Interviewer: The target is killer cell lectin-like receptor subfamily G member 1: CPDRWMKYGNHCYYFSVEEKDWNSSLEFCLARDSHLLVITDNQEMSLLQVFLSEAFSWIGLRNNSGWRWEDGSPLNFSRISSNSFVQTCGAINKNGLQASSCEVPLHWVCKK

The starting binder is a nanobody: EVQLVESGGGLVQAGGSLRLSCVASGIPIRKNTLAWYRQPPGNERDWVATINSSGTVEADSVKGRFTVSRDNAKNTLYLQMNSLEPEDTATYYCWDMQNDIWGQGTLVTVSS

Modelled complex:
Amino acid sequence: CPDRWMKYGNHCYYFSVEEKDWNSSLEFCLARDSHLLVITDNQEMSLLQVFLSEAFSWIGLRNNSGWRWEDGSPLNFSRISSNSFVQTCGAINKNGLQASSCEVPLHWVCKK
Amino acid sequence: EVQLVESGGGLVQAGGSLRLSCVASGIPIRKNTLAWYRQPPGNERDWVATINSSGTVEADSVKGRFTVSRDNAKNTLYLQMNSLEPEDTATYYCWDMQNDIWGQGTLVTVSS
């Protein structure tokens, strides 16, 4: 894995210290040959939550006529909390998934 | 000001054990995500283990041999290293994720 990245299983993860909006977070990950985190199942989610704090981090999850990961797969193993229909980008913290407005600066997680 | 100071490194024979300490000042460690990384000579820093309020996770390469823990009363993070191998030779760093602060490192050399 690149310097500072966390190797877990067959993947490399980057947990940012900085905050960016969702699109800028995606661009950061793409520039490093990675993508915003796509979580494959509850087991991966539970393990990754140990690395997280109460602060939310952007992940590769968006609501475009249903919540979908950026690889195209649907969100089907967990619920996501939402306070408003305009909250179309997904974030995660140690407690679970949360919808937020895509312009809000948050930490982010890259996976490759 | 926030400071992290590692100690406990040294020369040890393969199969031996060491316990590293990371003393934090300026922050209470119980609220933060703290990690051990190691940098083998001439290589990138590799993630070793993480601890936060939710629990601990160790890298696959050290699972079962290394254990991360903390003593909140002493504001100290520990890394217990057992069954050491020459491949464990590295400078070991502690890292505070919230403040993005690294210690200066402690050298561990494992001889055959």
């Amino acid at each position: 894995c690149p310097d500072r990245w966390m190797k877990y299983g067959n993947h490399c993860y980057y947990f940012s210290v900085e905050e960016k909006d969702w699109n800028s977070s995606l661009e950061f990950c793409l520039a490093r040959d990675s993508h915003l985190l796509v979580i494959t199942d509850n087991q991966e989610m539970s393990l990754l939550q140990v690395f997280l704090s109460e602060a939310f981090s952007w992940i590769g999850l968006r609501n475009n006529s249903g919540w979908r990961w950026e690889d195209g797969s649907p969100l089907n193993f967990s619920r996501i909390s939402s306070n408003s229909f305009v909250q179309t980008c997904g974030a995660i913290n140690k407690n679970g998934l949360q919808a937020s407005s895509c312009e809000v600066p948050l930490h982010w997680v890259c996976k490759k | 000001e926030v400071q992290l100071v590692e100690s406990g490194g040294g020369l040890v024979q393969a199969g031996g054990s060491l316990r590293l300490s990371c003393v934090a000042s300026g922050i209470p460690i119980r609220k933060n995500t703290l990690a051990w990384y190691r940098q083998p000579p001439g290589n990138e820093r590799d993630w070793v283990a993480t601890i936060n309020s939710s629990g601990t996770v160790e890298a696959d390469s050290v699972k079962g041999r290394f254990t991360v823990s903390r003593d909140n009363a002493k504001n100290t993070l520990y890394l217990q290293m057992n069954s050491l191998e020459p491949e464990d030779t590295a400078t070991y760093y502690c890292w505070d994720m919230q403040n993005d602060i690294w210690g200066q490192g402690t050298l561990v050399t494992v001889s055959s």

Where do they meet?

Designer: Numbering each chain sequentially, the site spans the target's N-terminal loop, strands carrying Met6, Tyr8 and Phe15, and a helix ending in Val50 and Phe51. The nanobody's framework meets the N-terminal region, CDR2 meets the helix, and CDR3 reaches Phe15 and Val17. All structures and outcomes here are computed, not measured. Each variant is compared with the template, the best design so far.

Interviewer: What about serine in place of the binder's Thr33, tyrosine for Ser53, threonine for Val57 and proline for Asp100?

Designer: Val57 rests against target Tyr8, Val50 and Phe51, and Asp100 against Val17. Thr33 grazes Phe51 and Leu52, and Ser53 grazes Lys94. Computed binding falls sharply, with no reliable pose. No single replacement can be blamed.

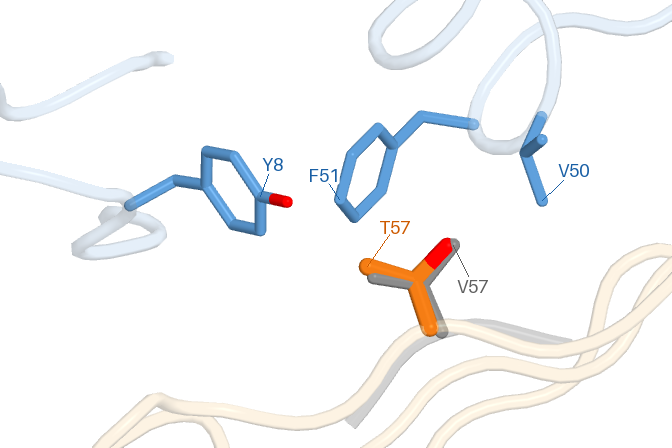
Threonine in place of Val57 by target Tyr8, Val50 and Phe51, with the old side chain gray, the new orange and the target blue. The close-ups each come from a single predicted structure, whose polar contacts are dashed; the text counts only contacts that most of the models share.

Interviewer: And alanine in place of Val57, alone?

Designer: That shortens the side chain lying against the same three hydrophobic residues. Predicted affinity is far lower, and the placement is uncertain. Alanine probably cannot fill the space between them.

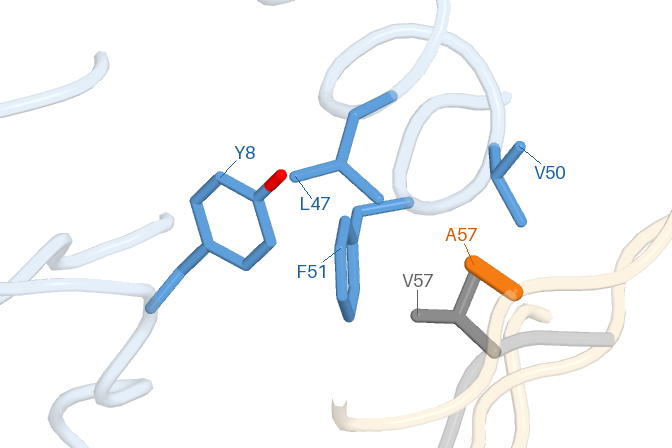
Alanine in place of Val57, with target Tyr8, Leu47, Val50 and Phe51.

Interviewer: Isoleucine in place of the binder's Thr50?

Designer: Thr50 leans on target Phe51. The replacement is expected to hurt badly, leaving no dependable pose. A greasier group might seem to suit an aromatic neighbor, but threonine's size or hydroxyl may matter.

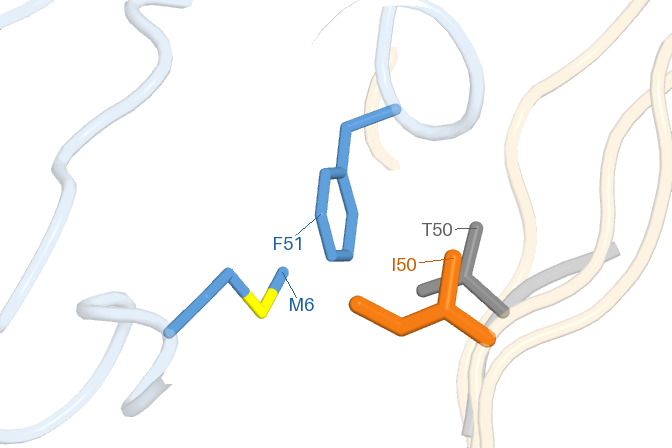
Isoleucine in place of Thr50, with target Met6 and Phe51.

Interviewer: Suppose the binder takes aspartate for Ser53, alanine for Val57, arginine for Gln98 and leucine for Asp100.

Designer: Ser53 and Gln98 only brush target Lys94 and Ser53 respectively, while Val57 and Asp100 make the contacts already described. This scores far below the template, without a trustworthy pose. Alanine at 57 does that alone, so we learn little about the others.

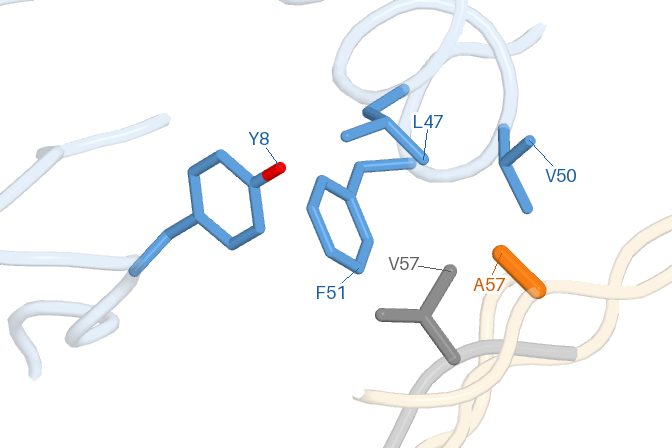
Alanine in place of Val57 in this combination, with target Tyr8, Leu47, Val50 and Phe51.

Interviewer: What does valine in place of Thr33 do?

Designer: This CDR1 threonine hardly reaches target Phe51 and Leu52. Computed binding goes up greatly, and the variant becomes the template. Valine packs against both and against target Ser53. The binder's Thr50 also gains contact with Val50, and its Asn52 adds a hydrogen bond to the Gln49 backbone. Exchanging hydroxyl for methyl keeps the shape and probably suits this nonpolar patch better.

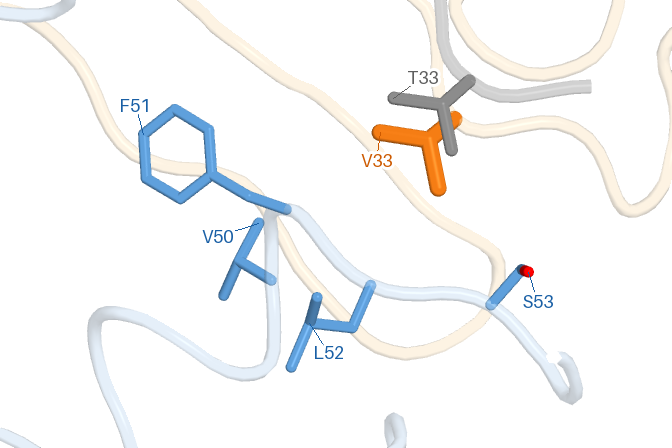
Valine in place of Thr33, with target Val50, Phe51, Leu52 and Ser53.

Interviewer: How about serine for Arg30, isoleucine for Val33, threonine for Ser54 and asparagine for Gln98?

Designer: Val33 has the packing just described, and Gln98 now hydrogen-bonds to target Ser53. Arg30 and Ser54 have no lasting contact. Predicted affinity drops steeply, and no pose is convincing. The shorter asparagine might miss that bond, but the four effects cannot be separated.

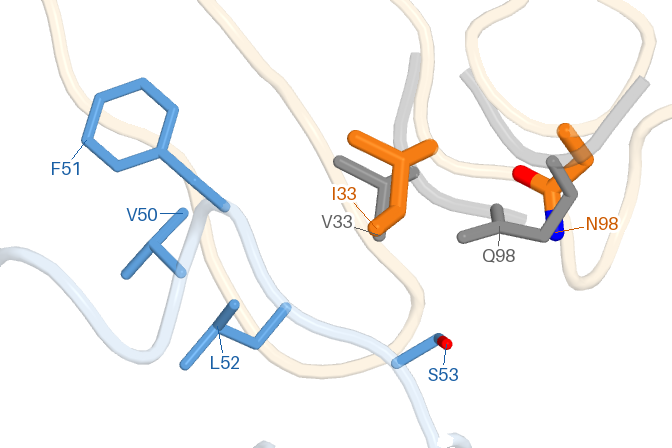
Isoleucine for Val33 and asparagine for Gln98, with target Val50, Phe51, Leu52 and Ser53.

Interviewer: Glutamate in place of Asp100?

Designer: Asp100, in CDR3, lies against target Val17. The variant scores far below the template and cannot be placed reliably. The charge is unchanged, so the extra length may be responsible.

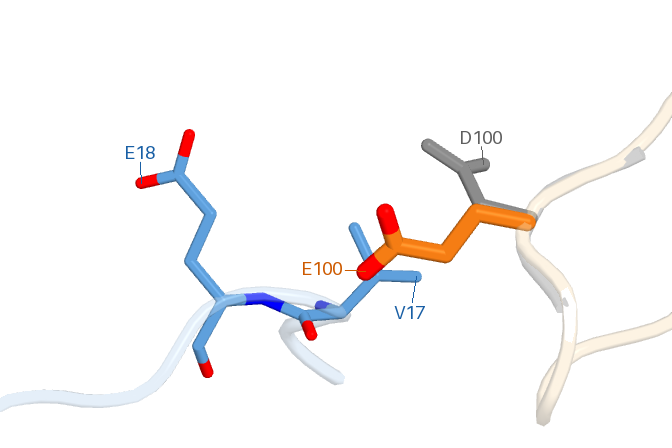
Glutamate in place of Asp100, with target Val17 and Glu18.

Interviewer: And leucine in place of Val33?

Designer: Valine touches target Phe51, Leu52 and Ser53. Computed binding goes down. Leucine keeps the first two but loses Ser53. Also gone are the binder's Thr50 contact with Val50, its Asn52 bond to Gln49, and its Met97 contact with Phe15. Leucine branches farther from the backbone, which may nudge the surfaces apart.

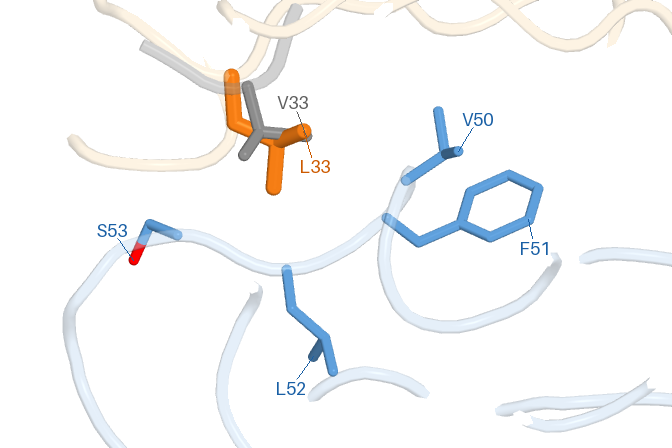
Leucine in place of Val33, with target Val50, Phe51, Leu52 and Ser53.

Interviewer: Isoleucine in place of Thr56?

Designer: This CDR2 residue skims target Val50. Predicted affinity is about the same, so the template stays. Isoleucine also only skims it, probably too peripherally to matter. A backbone hydrogen bond appears between binder Arg45 and target Arg4, with no evident benefit.

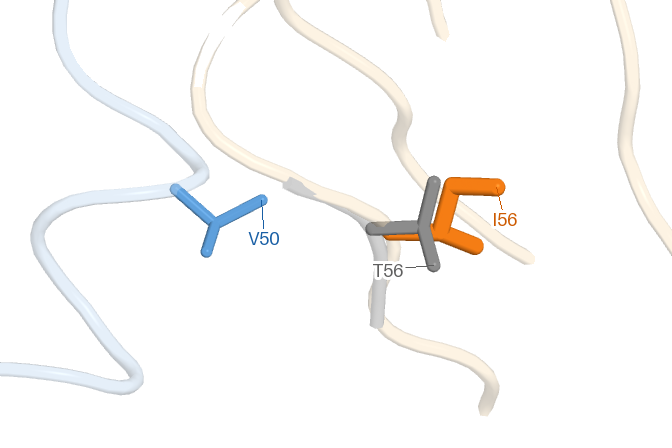
Isoleucine in place of Thr56, with target Val50.

Interviewer: What about phenylalanine in place of the binder's Ser53?

Designer: In this template the serine hydrogen-bonds to target Lys94. Computed binding plunges, and the pose is unresolved. Phenylalanine cannot make that bond, and its ring may be too bulky here.

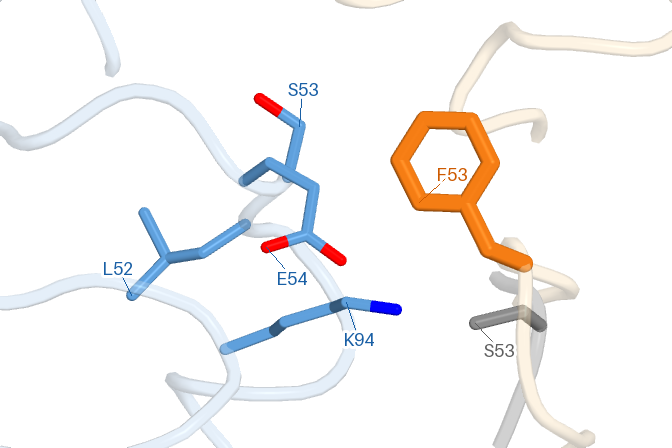
Phenylalanine in place of binder Ser53, with target Leu52, Ser53, Glu54 and Lys94.

Interviewer: Aspartate in place of Thr50?

Designer: The threonine sits against target Val50 and Phe51. Predicted affinity is much lower. The nanobody adopts a different pose, with the aspartate against target Val104. Burying a charge on the original hydrophobic patch is probably costly.

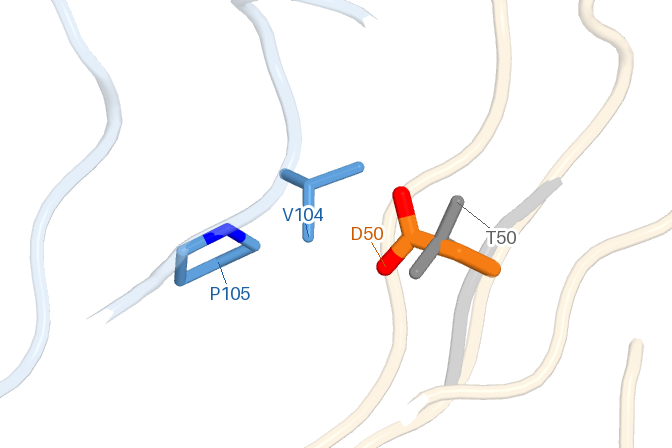
Aspartate in place of Thr50, with target Val104 and Pro105.

Interviewer: Valine in place of Asn52?

Designer: Asn52 hydrogen-bonds to the backbone of target Gln49, Val50 and Leu52, and packs against Val50. This is expected to hurt severely, and no credible pose emerges. A helix end exposes backbone groups that an amide can satisfy and valine cannot, which likely explains it.

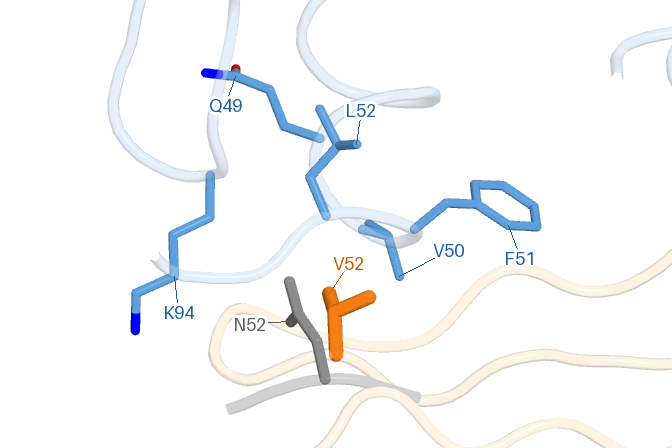
Valine in place of Asn52, with target Gln49, Val50, Phe51, Leu52 and Lys94.

Interviewer: And valine in place of Ile51?

Designer: Ile51, in CDR2, makes no persistent target contact. The variant scores far below the template, with its placement in doubt. Contacts don't explain this, though isoleucine may support the loop from within.

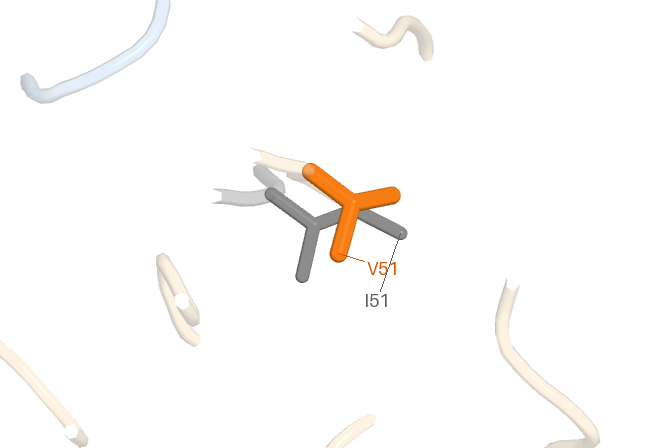
Valine in place of Ile51, with no target residue close enough to draw.

Interviewer: Aspartate in place of Gly55?

Designer: This CDR2 glycine just brushes target Val50. Computed binding goes up, making this the template. Aspartate packs against Val50, and the backbone bond between binder Arg45 and target Arg4 appears. Meanwhile Val33 loses target Leu52 and Ser53, and Thr50 loses Val50. The new side chain may add contact while leaving its charge exposed, but the mixed changes make that uncertain.

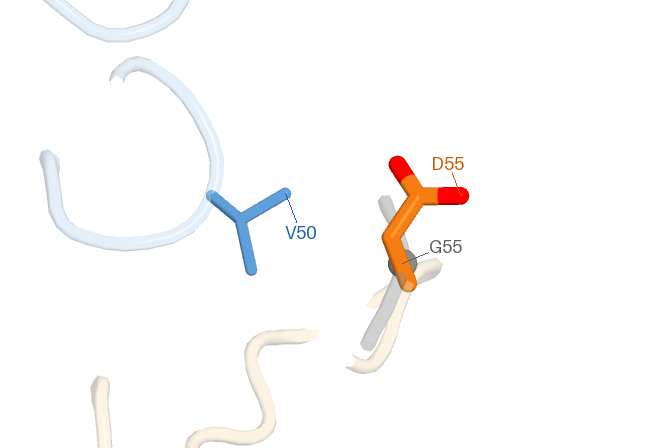
Aspartate in place of Gly55, with target Val50.

Interviewer: Methionine in place of Leu34?

Designer: Leu34, in CDR1, has no regular contact with the target. Computed binding is essentially unchanged, and the template stays. Methionine makes none either, so one hydrophobic residue seems to stand in for another.

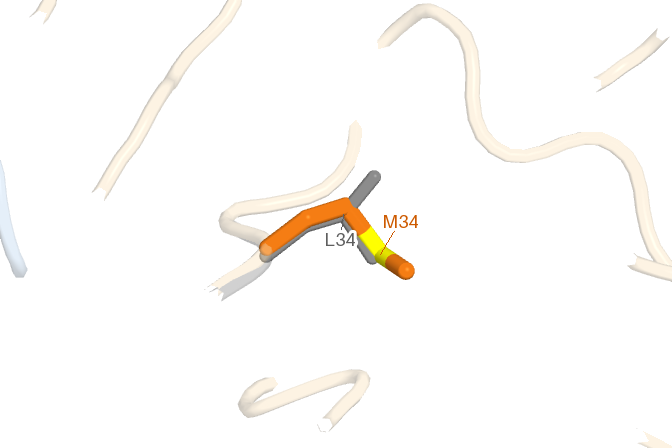
Methionine in place of Leu34, with no target residue close enough to draw.

Interviewer: Phenylalanine in place of Val33?

Designer: Valine now packs only against target Phe51. Predicted affinity is far lower, and no pose is dependable. The ring is probably too large for the space.

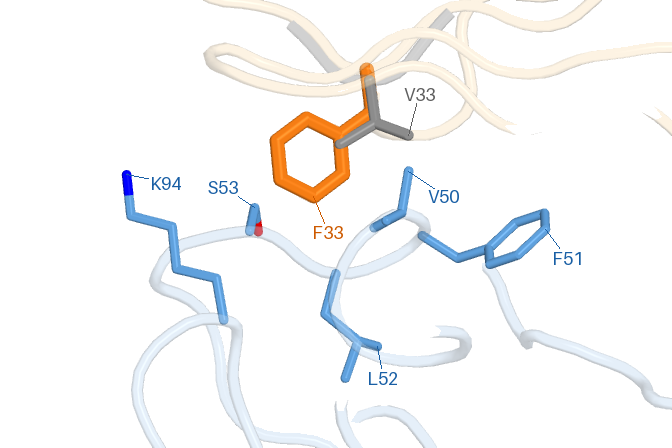
Phenylalanine in place of Val33, with target Val50, Phe51, Leu52, Ser53 and Lys94.

Interviewer: What about isoleucine for Val33, methionine for Leu34, glycine for Ser53 and threonine for Ser54?

Designer: Of these binder residues, only Val33 steadily touches this target in the current template, at Phe51. The variant scores above the template and replaces it. Isoleucine reaches target Phe51, Leu52 and Ser53, and Asn52 regains its bond to the Leu52 backbone. The other three make no stable contact. Isoleucine plausibly adds reach while keeping valine's branching, but it is never tested alone. It and Thr54 also appear in the earlier, much lower-scoring set with Ser30 and Asn98, so context matters.

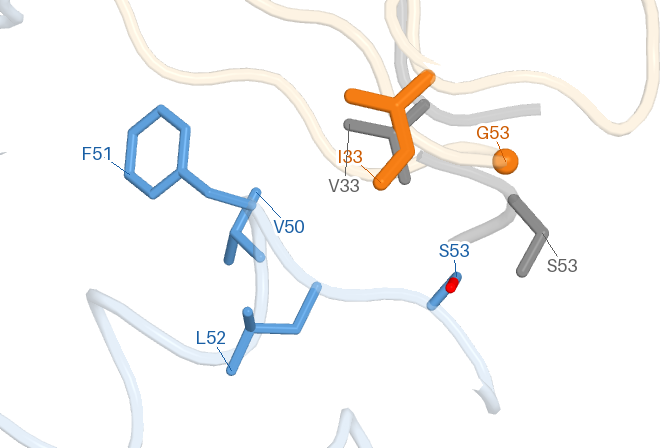
Isoleucine for Val33 and glycine for binder Ser53, with target Val50, Phe51, Leu52 and Ser53.

Interviewer: Which design comes out best overall?

Designer: That last variant, which carries Ile33, Met34, Gly53, Thr54 and Asp55. Its predicted affinity is far higher than the starting design's, and its interface is modelled with confidence.

Its sequence is: EVQLVESGGGLVQAGGSLRLSCVASGIPIRKNIMAWYRQPPGNERDWVATINGTDTVEADSVKGRFTVSRDNAKNTLYLQMNSLEPEDTATYYCWDMQNDIWGQGTLVTVSS

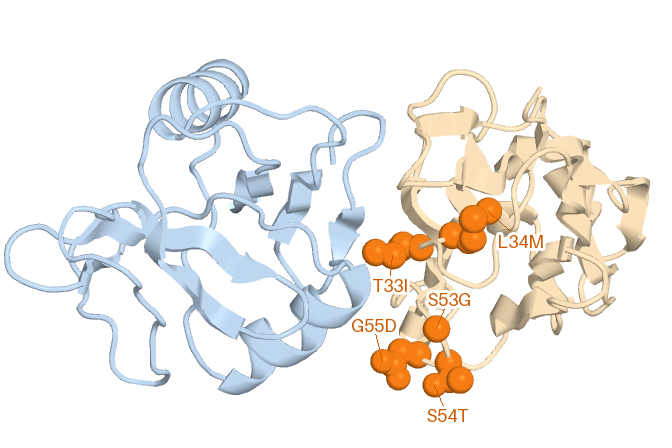
The whole final complex, with the target pale blue, the binder pale orange and side chains that differ from the start as orange spheres.

Interviewer: What does this target want from a binder?

Designer: The predictions favor a close fit around the target's Val50 and Phe51. On the binder, that means valine or, in a suitable context, isoleucine at 33, threonine at 50, valine at 57, and Asn52 bonding to the target backbone. Aspartate is favored over glycine at 55.

Other binder contacts persist but are never varied. Arg45 forms a salt bridge with target Asp3, while Tyr37 and Trp95 meet Arg4. Trp47 covers Met6, Tyr8 and Phe51, Asp60 bonds to the Gly9 backbone, and Met97 touches Phe15.

The predictions argue against leucine or phenylalanine at binder position 33, isoleucine or aspartate at 50, valine at 51 or 52, phenylalanine at 53, alanine at 57 and glutamate at 100. Added hydrophobicity seems to help only where the shape fits.